Tuning a Minibinder Against Deoxycytidylate Deaminase

The binder covers a surface of deoxycytidylate deaminase formed by a helix and a strand near the enzyme's C-terminus, neighboring loops and part of the N-terminal helix. This surface mixes acidic side chains, nonpolar patches and exposed backbone. The binder has 63 residues and meets it with two helices.

Target sequence: MTELKRDQAWWDRHFLGVAKAVANASKDPSTKIGAIIVRPDRSEVSQGYNGFPKGIADTAERLNDRDQKLELVIHGEENALLKAHENVSGCTMYVWPLFSCAKCALKIIQSGITRVVSPPATQERWKASYEKAMALYDEAGVAYTFIEGEI

Starting binder: FLEGMSPDRRVLFFKARANLGRNIRSEIEFFEHQSGGNPTEEILEGFLRRVIFLIDHFKRQFQ

Backbone model:
């Protein structure tokens, strides 16, 4: 009798799809980012999307002024980490639609996450930050997997 | 190549090479999942593009 099993690729697409759904909650007018942290047993730890912290008003002036927005926004990855409320060592983070910036990579490494999954790191405007993030992950031993195609 | 590299840079090189191997293994597993052993041209080209991207990043890190 053959046991029905789903391989890592199946789960990676599934959870990247969850991160995509999480991103829809973001109020950012430019780029909506969703992140989810998942345990080795495929249970969820936490979710996060980019936005202002709780207690900071989401006014149209702030959201539509790039300088004010960037001063106030917490990244989806950062929010997922802050909401974890437990040790996430050995977990996987799924991020949609972008790869890690260098600053988030440092926090992800410090948290003990061992693998990051996202769409390909091909956005030209972020190339330098993505290369820094990949170099940091390489030094720390954090794996990264890119999932192409429709989620 | 390694003979001209400082001890600290050699540590980074071997760590990066190990992580490259881990990442490529994941790409092979994904490719096999997508193809079921009979890839379309699009699936094969996507796989090659991603592996080349990983290798190019590694090369630039230690050029």
């Amino acid at each position: 009798m053959t046991e029905l099993k789903r391989d890592q690729a199946w789960w990676d697409r599934h959870f990247l799809g969850v991160a995509k759904a999480v991103a829809n909650a973001s109020k950012d007018p430019s780029t909506k980012i969703g992140a989810i942290i998942v345990r080795p047993d495929r249970s969820e730890v936490s979710q996060g999307y980019n936005g202002f912290p709780k207690g900071i008003a989401d006014t149209a002036e702030r959201l539509n002024d790039r300088d004010q927005k960037l001063e106030l926004v917490i990244h989806g990855e950062e929010n997922a980490l802050l909401k974890a409320h437990e040790n996430v060592s050995g977990c996987t983070m799924y991020v949609w639609p972008l790869f890690s910036c260098a600053k988030c990579a440092l926090k992800i490494i410090q948290s003990g996450i061992t693998r990051v999954v996202s769409p390909p790191a091909t956005q030209e405007r972020w190339k330098a930050s993505y290369e820094k993030a990949m170099a940091l992950y390489d030094e720390a031993g954090v794996a990264y997997t890119f999932i192409e195609g429709e989620i | 190549f390694l003979e001209g590299m400082s001890p600290d840079r050699r540590v980074l090189f071997f760590k990066a090479r190990a992580n490259l191997g881990r990442n490529i293994r994941s790409e092979i597993e994904f490719f096999e999942h997508q193809s079921g052993g009979n890839p379309t041209e699009e699936i094969l080209e996507g796989f090659l593009r991603r592996v080349i991207f990983l290798i190019d990043h590694f090369k630039r890190q230690f050029q």

All structures and effects described here come from computation, and none has been measured in an experiment. Each variant is built on the working design, the best so far, and compared with it. Residues belong to the binder unless identified as the target's.

1. N23V + H33N + R50N weakens predicted binding. On helix 1, V23 still touches target Y144 but cannot hydrogen-bond to its backbone as N23 does. N33 loses the histidine's hydrogen bond to target D7 and its packing against target A9 and W10. On helix 2, N50 trades a salt bridge with target E148 for a bond to the backbone of target F146. New hydrogen bonds from S26 and E27 apparently fail to cover these losses.

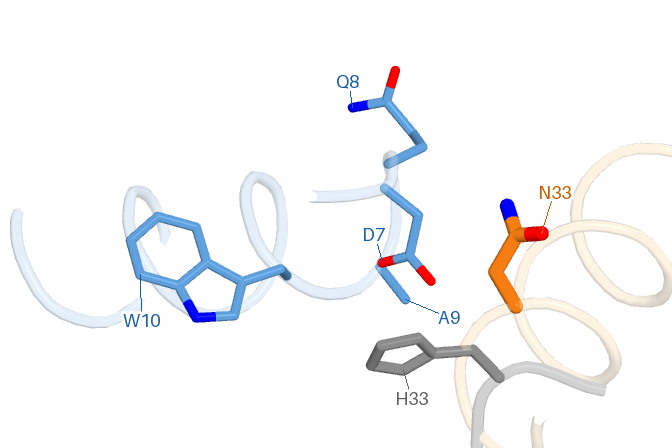
H33N beside target D7, A9 and W10, with the old side chain gray, the new one orange and target residues blue. Only one of the repeated predictions is pictured each time, with dashes for its possible hydrogen bonds; the text counts only contacts that most of the models share.

2. R22N + R50E + F53L is strongly disfavored by the calculation. No reliable complex emerges, so only the old contacts offer clues. R22 bonds to the backbone of target G141, R50 pairs with target E148, and F53, on helix 2, lies against target A121, M134 and F146. Glutamate probably repels the target's acid, while leucine may cover the nonpolar patch less fully.

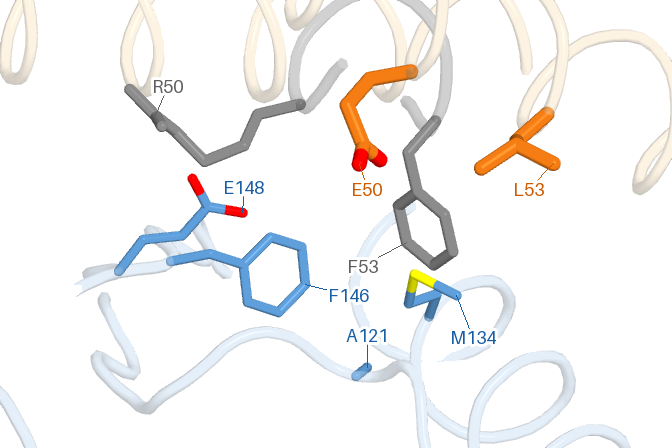
F53L + R50E overlaid on the earlier pose, near target A121, M134, F146 and E148.

3. With R49K + L54V, computed binding goes down. Both changes shorten side chains on helix 2. K49 does not keep the arginine's salt bridge to target E148, and V54 only grazes target F146, whereas L54 rests on target Y144. Lost reach is a plausible cause at either site.

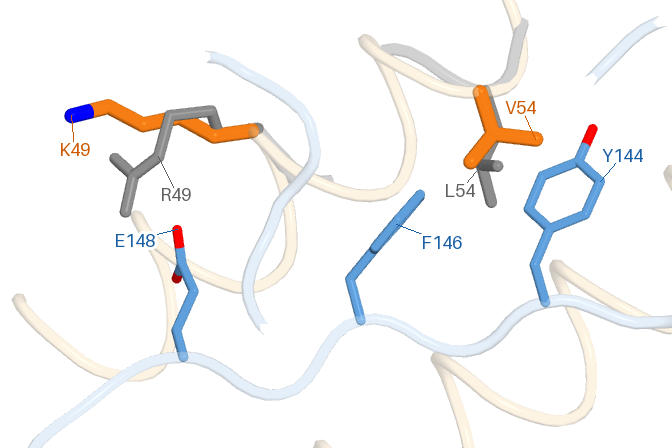
L54V + R49K with target Y144, F146 and E148.

4. F30Y + R49E leaves predicted binding about the same, and the starting design stays. F30, on helix 1, contacts target A9, R13 and I147. Tyrosine gives up the first of these but hydrogen-bonds to target R13 and the backbone of target E148. Meanwhile, E49 replaces a salt bridge to that same glutamate with a like charge. The effects may cancel, or both may be small.

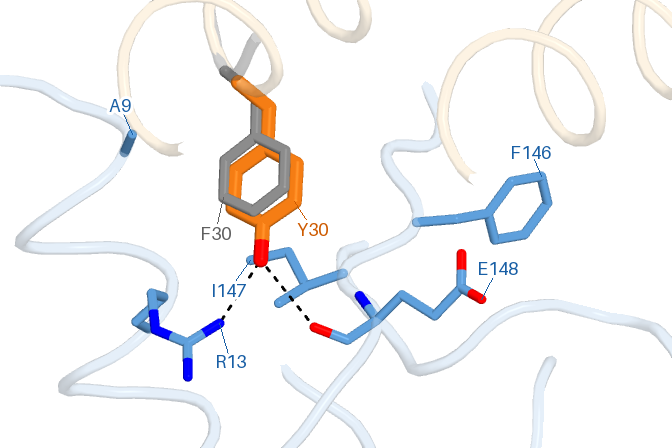
F30Y among target A9, R13, I147 and E148.

5. N19W + H33K + H57I is predicted to destabilize the complex greatly, and the variant cannot be placed with confidence. In the working design, N19 on helix 1 and H57 on helix 2 both hydrogen-bond to target D138. N19 also bonds to the backbone of target V142, and H33 to target D7. Bulky tryptophan and nonpolar isoleucine seem poorly suited to this network, though the lysine may share the blame.

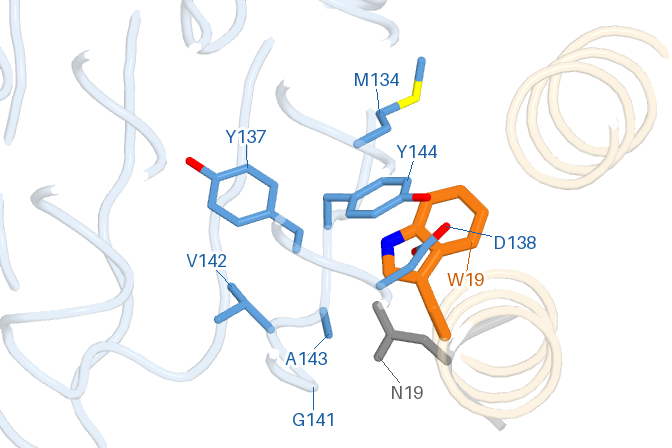
N19W superimposed on the earlier pose, beside target D138, G141 and V142.

6. M5F + L12F comes out ahead in the prediction and becomes the working design. Position 5, in a loop, has no lasting target contact before or after. Position 12, on helix 1, leans on target E139 with either side chain. The contacts do not explain the gain.

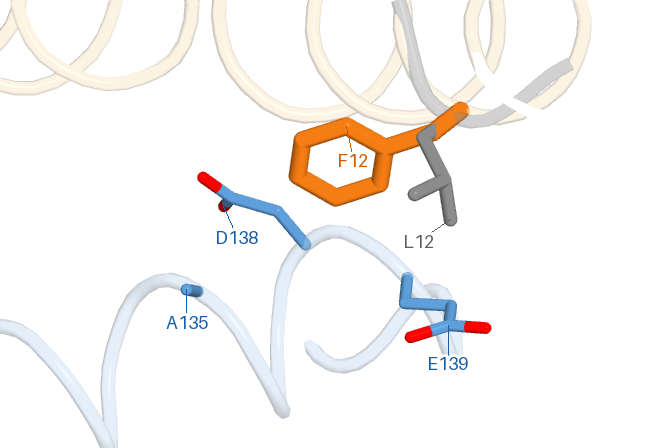
L12F near target A135, D138 and E139.

7. For R22Q + N23R + H33R, predicted binding is much weaker, with no dependable pose. R22 only brushes target G141 in the working design, but N23 bonds to the backbone of target Y144, and H33 fits against target D7, A9 and W10. Long arginines may be unable to reproduce these close-range contacts.

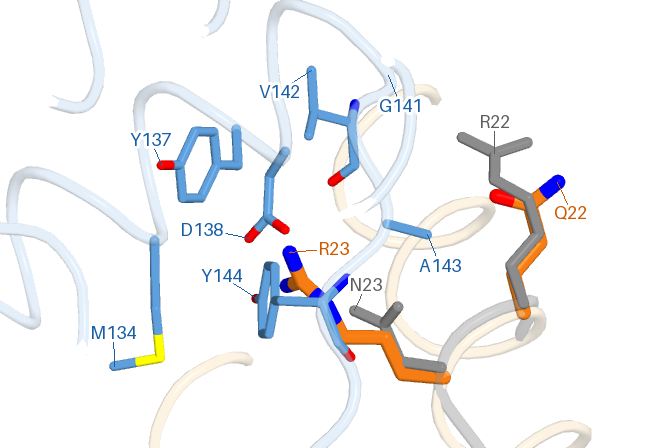
N23R + R22Q placed on the earlier pose, with target G141, A143 and Y144.

8. F53V + H57V + Q61L falls far behind in the prediction. The original helix 2 residues cover a largely nonpolar stretch: F53 meets target A121, M134 and F146, H57 meets target M134 and D138, and Q61 meets target A135. The variant adopts a different pose in which none of the replacements holds a contact. Nonpolar character alone seems insufficient, perhaps because valine is short and also a poor helix former.

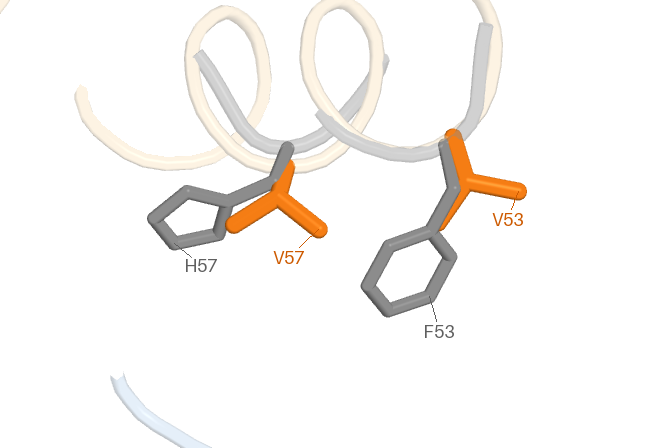
H57V + F53V, with the previous binder overlaid on the variant's pose.

9. F12L + Q61R lowers computed binding. L12 keeps the contact with target E139, while R61 stays against target A135 and adds a salt bridge to target D138. Elsewhere, F53 loses touch with target A121. The cause is uncertain, but an added salt bridge evidently does not guarantee a better prediction.

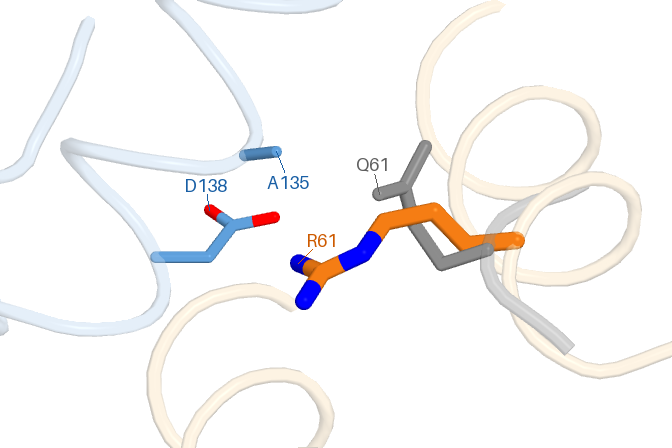
Q61R beside target A135 and D138.

10. The calculation strongly disfavors H33M + F53Y and finds no trustworthy pose. Methionine cannot replace the hydrogen bond from H33 to target D7. Tyrosine brings a hydroxyl toward the nonpolar patch of target A121, M134 and F146, where burying it could be costly. Either change could be responsible.

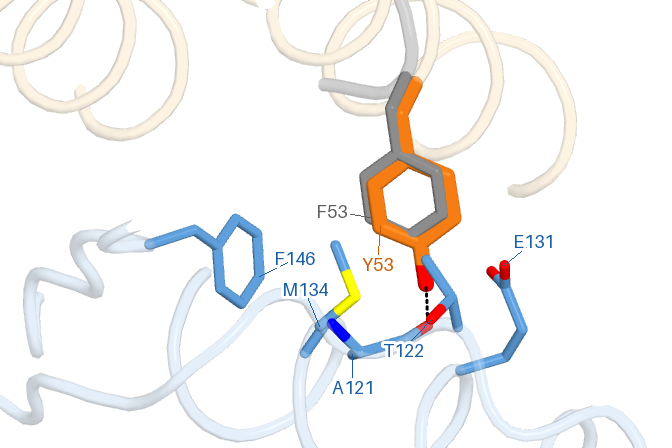
F53Y with target A121, T122, M134 and F146.

11. R22S + E27Y sends computed binding sharply down, leaving the binder's placement uncertain. These helix 1 positions make only glancing contacts in the working design, R22 with target G141 and E27 with target F146. Such light contacts do not account for so large a loss.

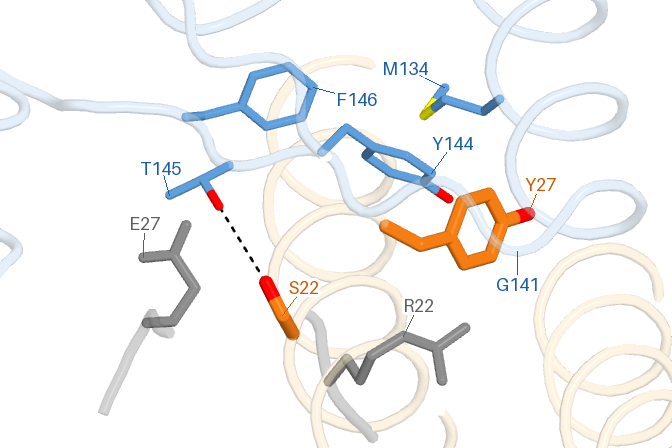
R22S + E27Y near target G141, Y144, T145 and F146.

12. E27Q + F30L + Q61R is predicted to stabilize the complex greatly, and all three changes are carried forward. Q27 hydrogen-bonds to the backbone of target F146, which E27 hardly reaches. An amide can donate a hydrogen bond and brings no negative charge to this acidic surface, which may explain its fit. L30 keeps target A9 and I147 but releases target R13, and R61 remains on target A135. S26 and L54 gain packing against target T145 and F146, respectively, while H33 loses its packing against target D7. No single change can be given the credit.

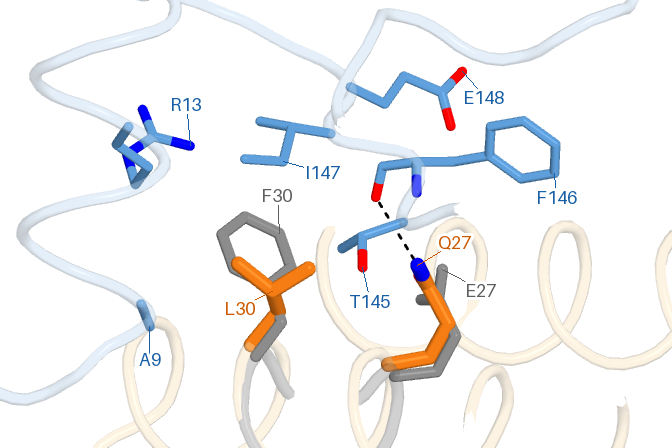
F30L + E27Q among target A9, R13, F146 and I147.

13. A16G + N19F + L30V makes predicted binding far weaker and yields no reliable structure. Glycine removes the methyl group resting on target D138 and may loosen helix 1. Phenylalanine cannot supply the hydrogen bonds of N19 to target D138 and V142, and valine may fall short of target A9 and I147.

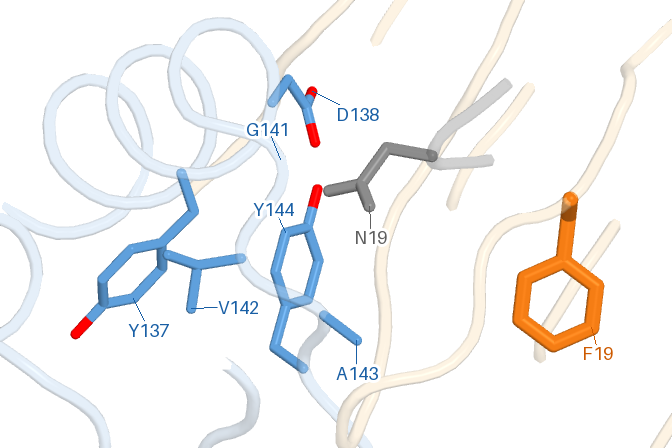
N19F overlaid on the earlier pose, near target D138, G141 and V142.

14. With L30Y + R61A, computed binding is essentially unchanged, so the working design stands. Tyrosine again bonds to target R13 and the backbone of target E148 while retaining target I147. A61 loses the contact with target A135. Position 30 appears to accept several large side chains, although a gain there could mask a loss at 61.

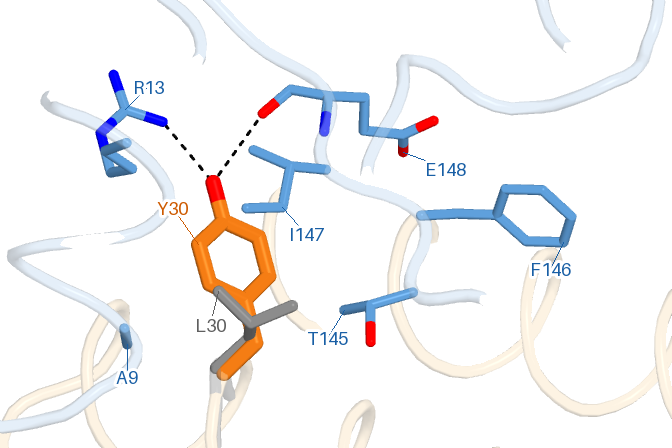
L30Y beside target A9, R13, I147 and E148.

15. R50M + L54A + R61A comes out far behind in the prediction. M50 lies against target P120 and F146 but forfeits the salt bridge to target E148. A54 no longer reaches target Y144 or F146, and A61 leaves target A135. Since R61A is tolerated in variant 14, the changes at 50 and 54 are the likelier causes.

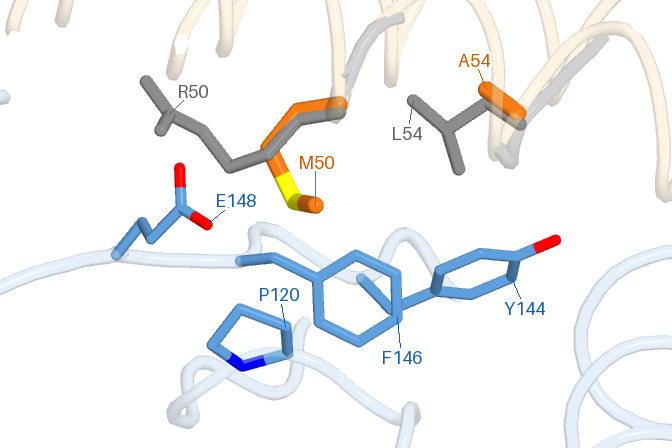
R50M + L54A with target P120, Y144, F146 and E148.

16. N19A + R60D is predicted to destabilize the complex severely, and no convincing pose results. Alanine removes the hydrogen bonds to target D138 and V142. On helix 2, aspartate puts a negative charge where R60 pairs with target E131. Small and large replacements for N19 have now both accompanied steep losses, suggesting that its amide matters, although it is never changed alone.

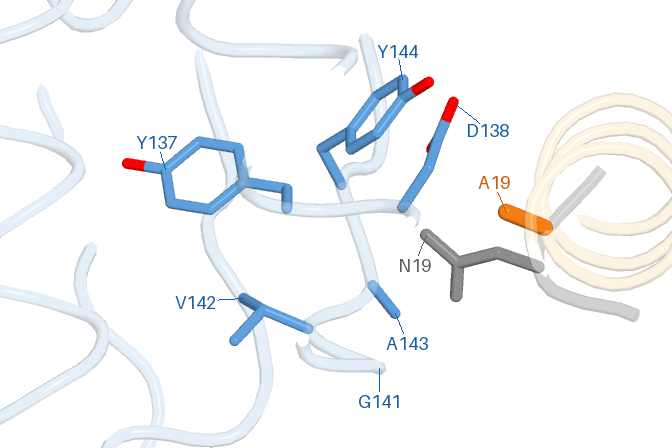
N19A set onto the earlier pose, beside target D138, G141 and V142.

17. F12L + Q34L strengthens predicted binding and is kept. Position 12 touches target E139 as before. On helix 1, Q34 only skims target R13 and E148, whereas L34 settles against that arginine, plausibly along its nonpolar stem. H33 regains packing against target D7, and L30 loses target A9. F12L also appears in the disfavored variant 9, which points tentatively to Q34L, but neither change is isolated.

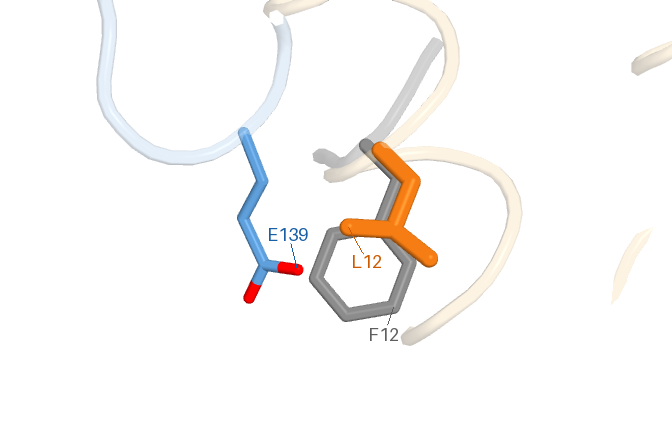
F12L next to target E139.

The best design overall is variant 17, which differs from the start by M5F + E27Q + F30L + Q34L + Q61R. Its predicted binding is much stronger than that of the starting binder, and its interface is modelled with confidence.

Final binder: FLEGFSPDRRVLFFKARANLGRNIRSQIELFEHLSGGNPTEEILEGFLRRVIFLIDHFKRRFQ

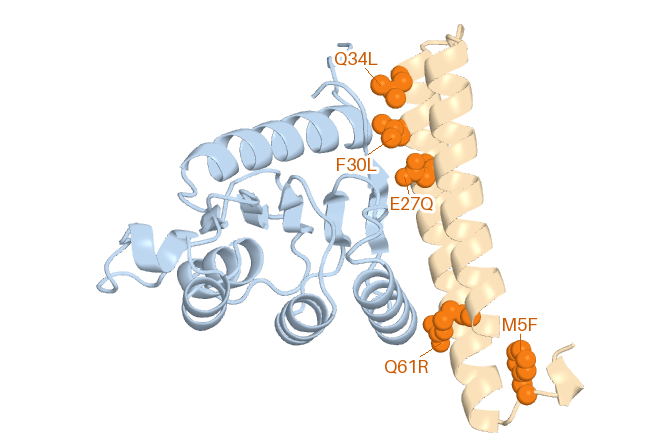
The whole final complex, with the target pale blue, the binder pale orange and side chains that differ from the start as orange spheres.

Because the changes come in groups, the target's preferences at single positions remain inferences. Along helix 1, the predictions favor side chains that hydrogen-bond to exposed backbone: R22 to target G141, and the amides N19, N23 and Q27 to target V142, Y144 and F146, respectively, with N19 also engaging target D138. Farther along, they favor leucine or an aromatic ring at 30 against target I147, histidine at 33 beside target D7 and W10, and probably leucine at 34 against target R13.

On helix 2, the predictions favor the large nonpolar F53 and L54 over the patch around target M134, Y144 and F146, with H57 alongside. The positive charges of R50 and R60 complement target E148 and E131. Positions 12, 49 and 61 appear more forgiving. The calculations argue against replacing the amides at 19 and 23 or the histidine at 33, shrinking the side chains at 53 and 54, adding a hydroxyl at 53, and removing or reversing the charge at 50 or reversing it at 60.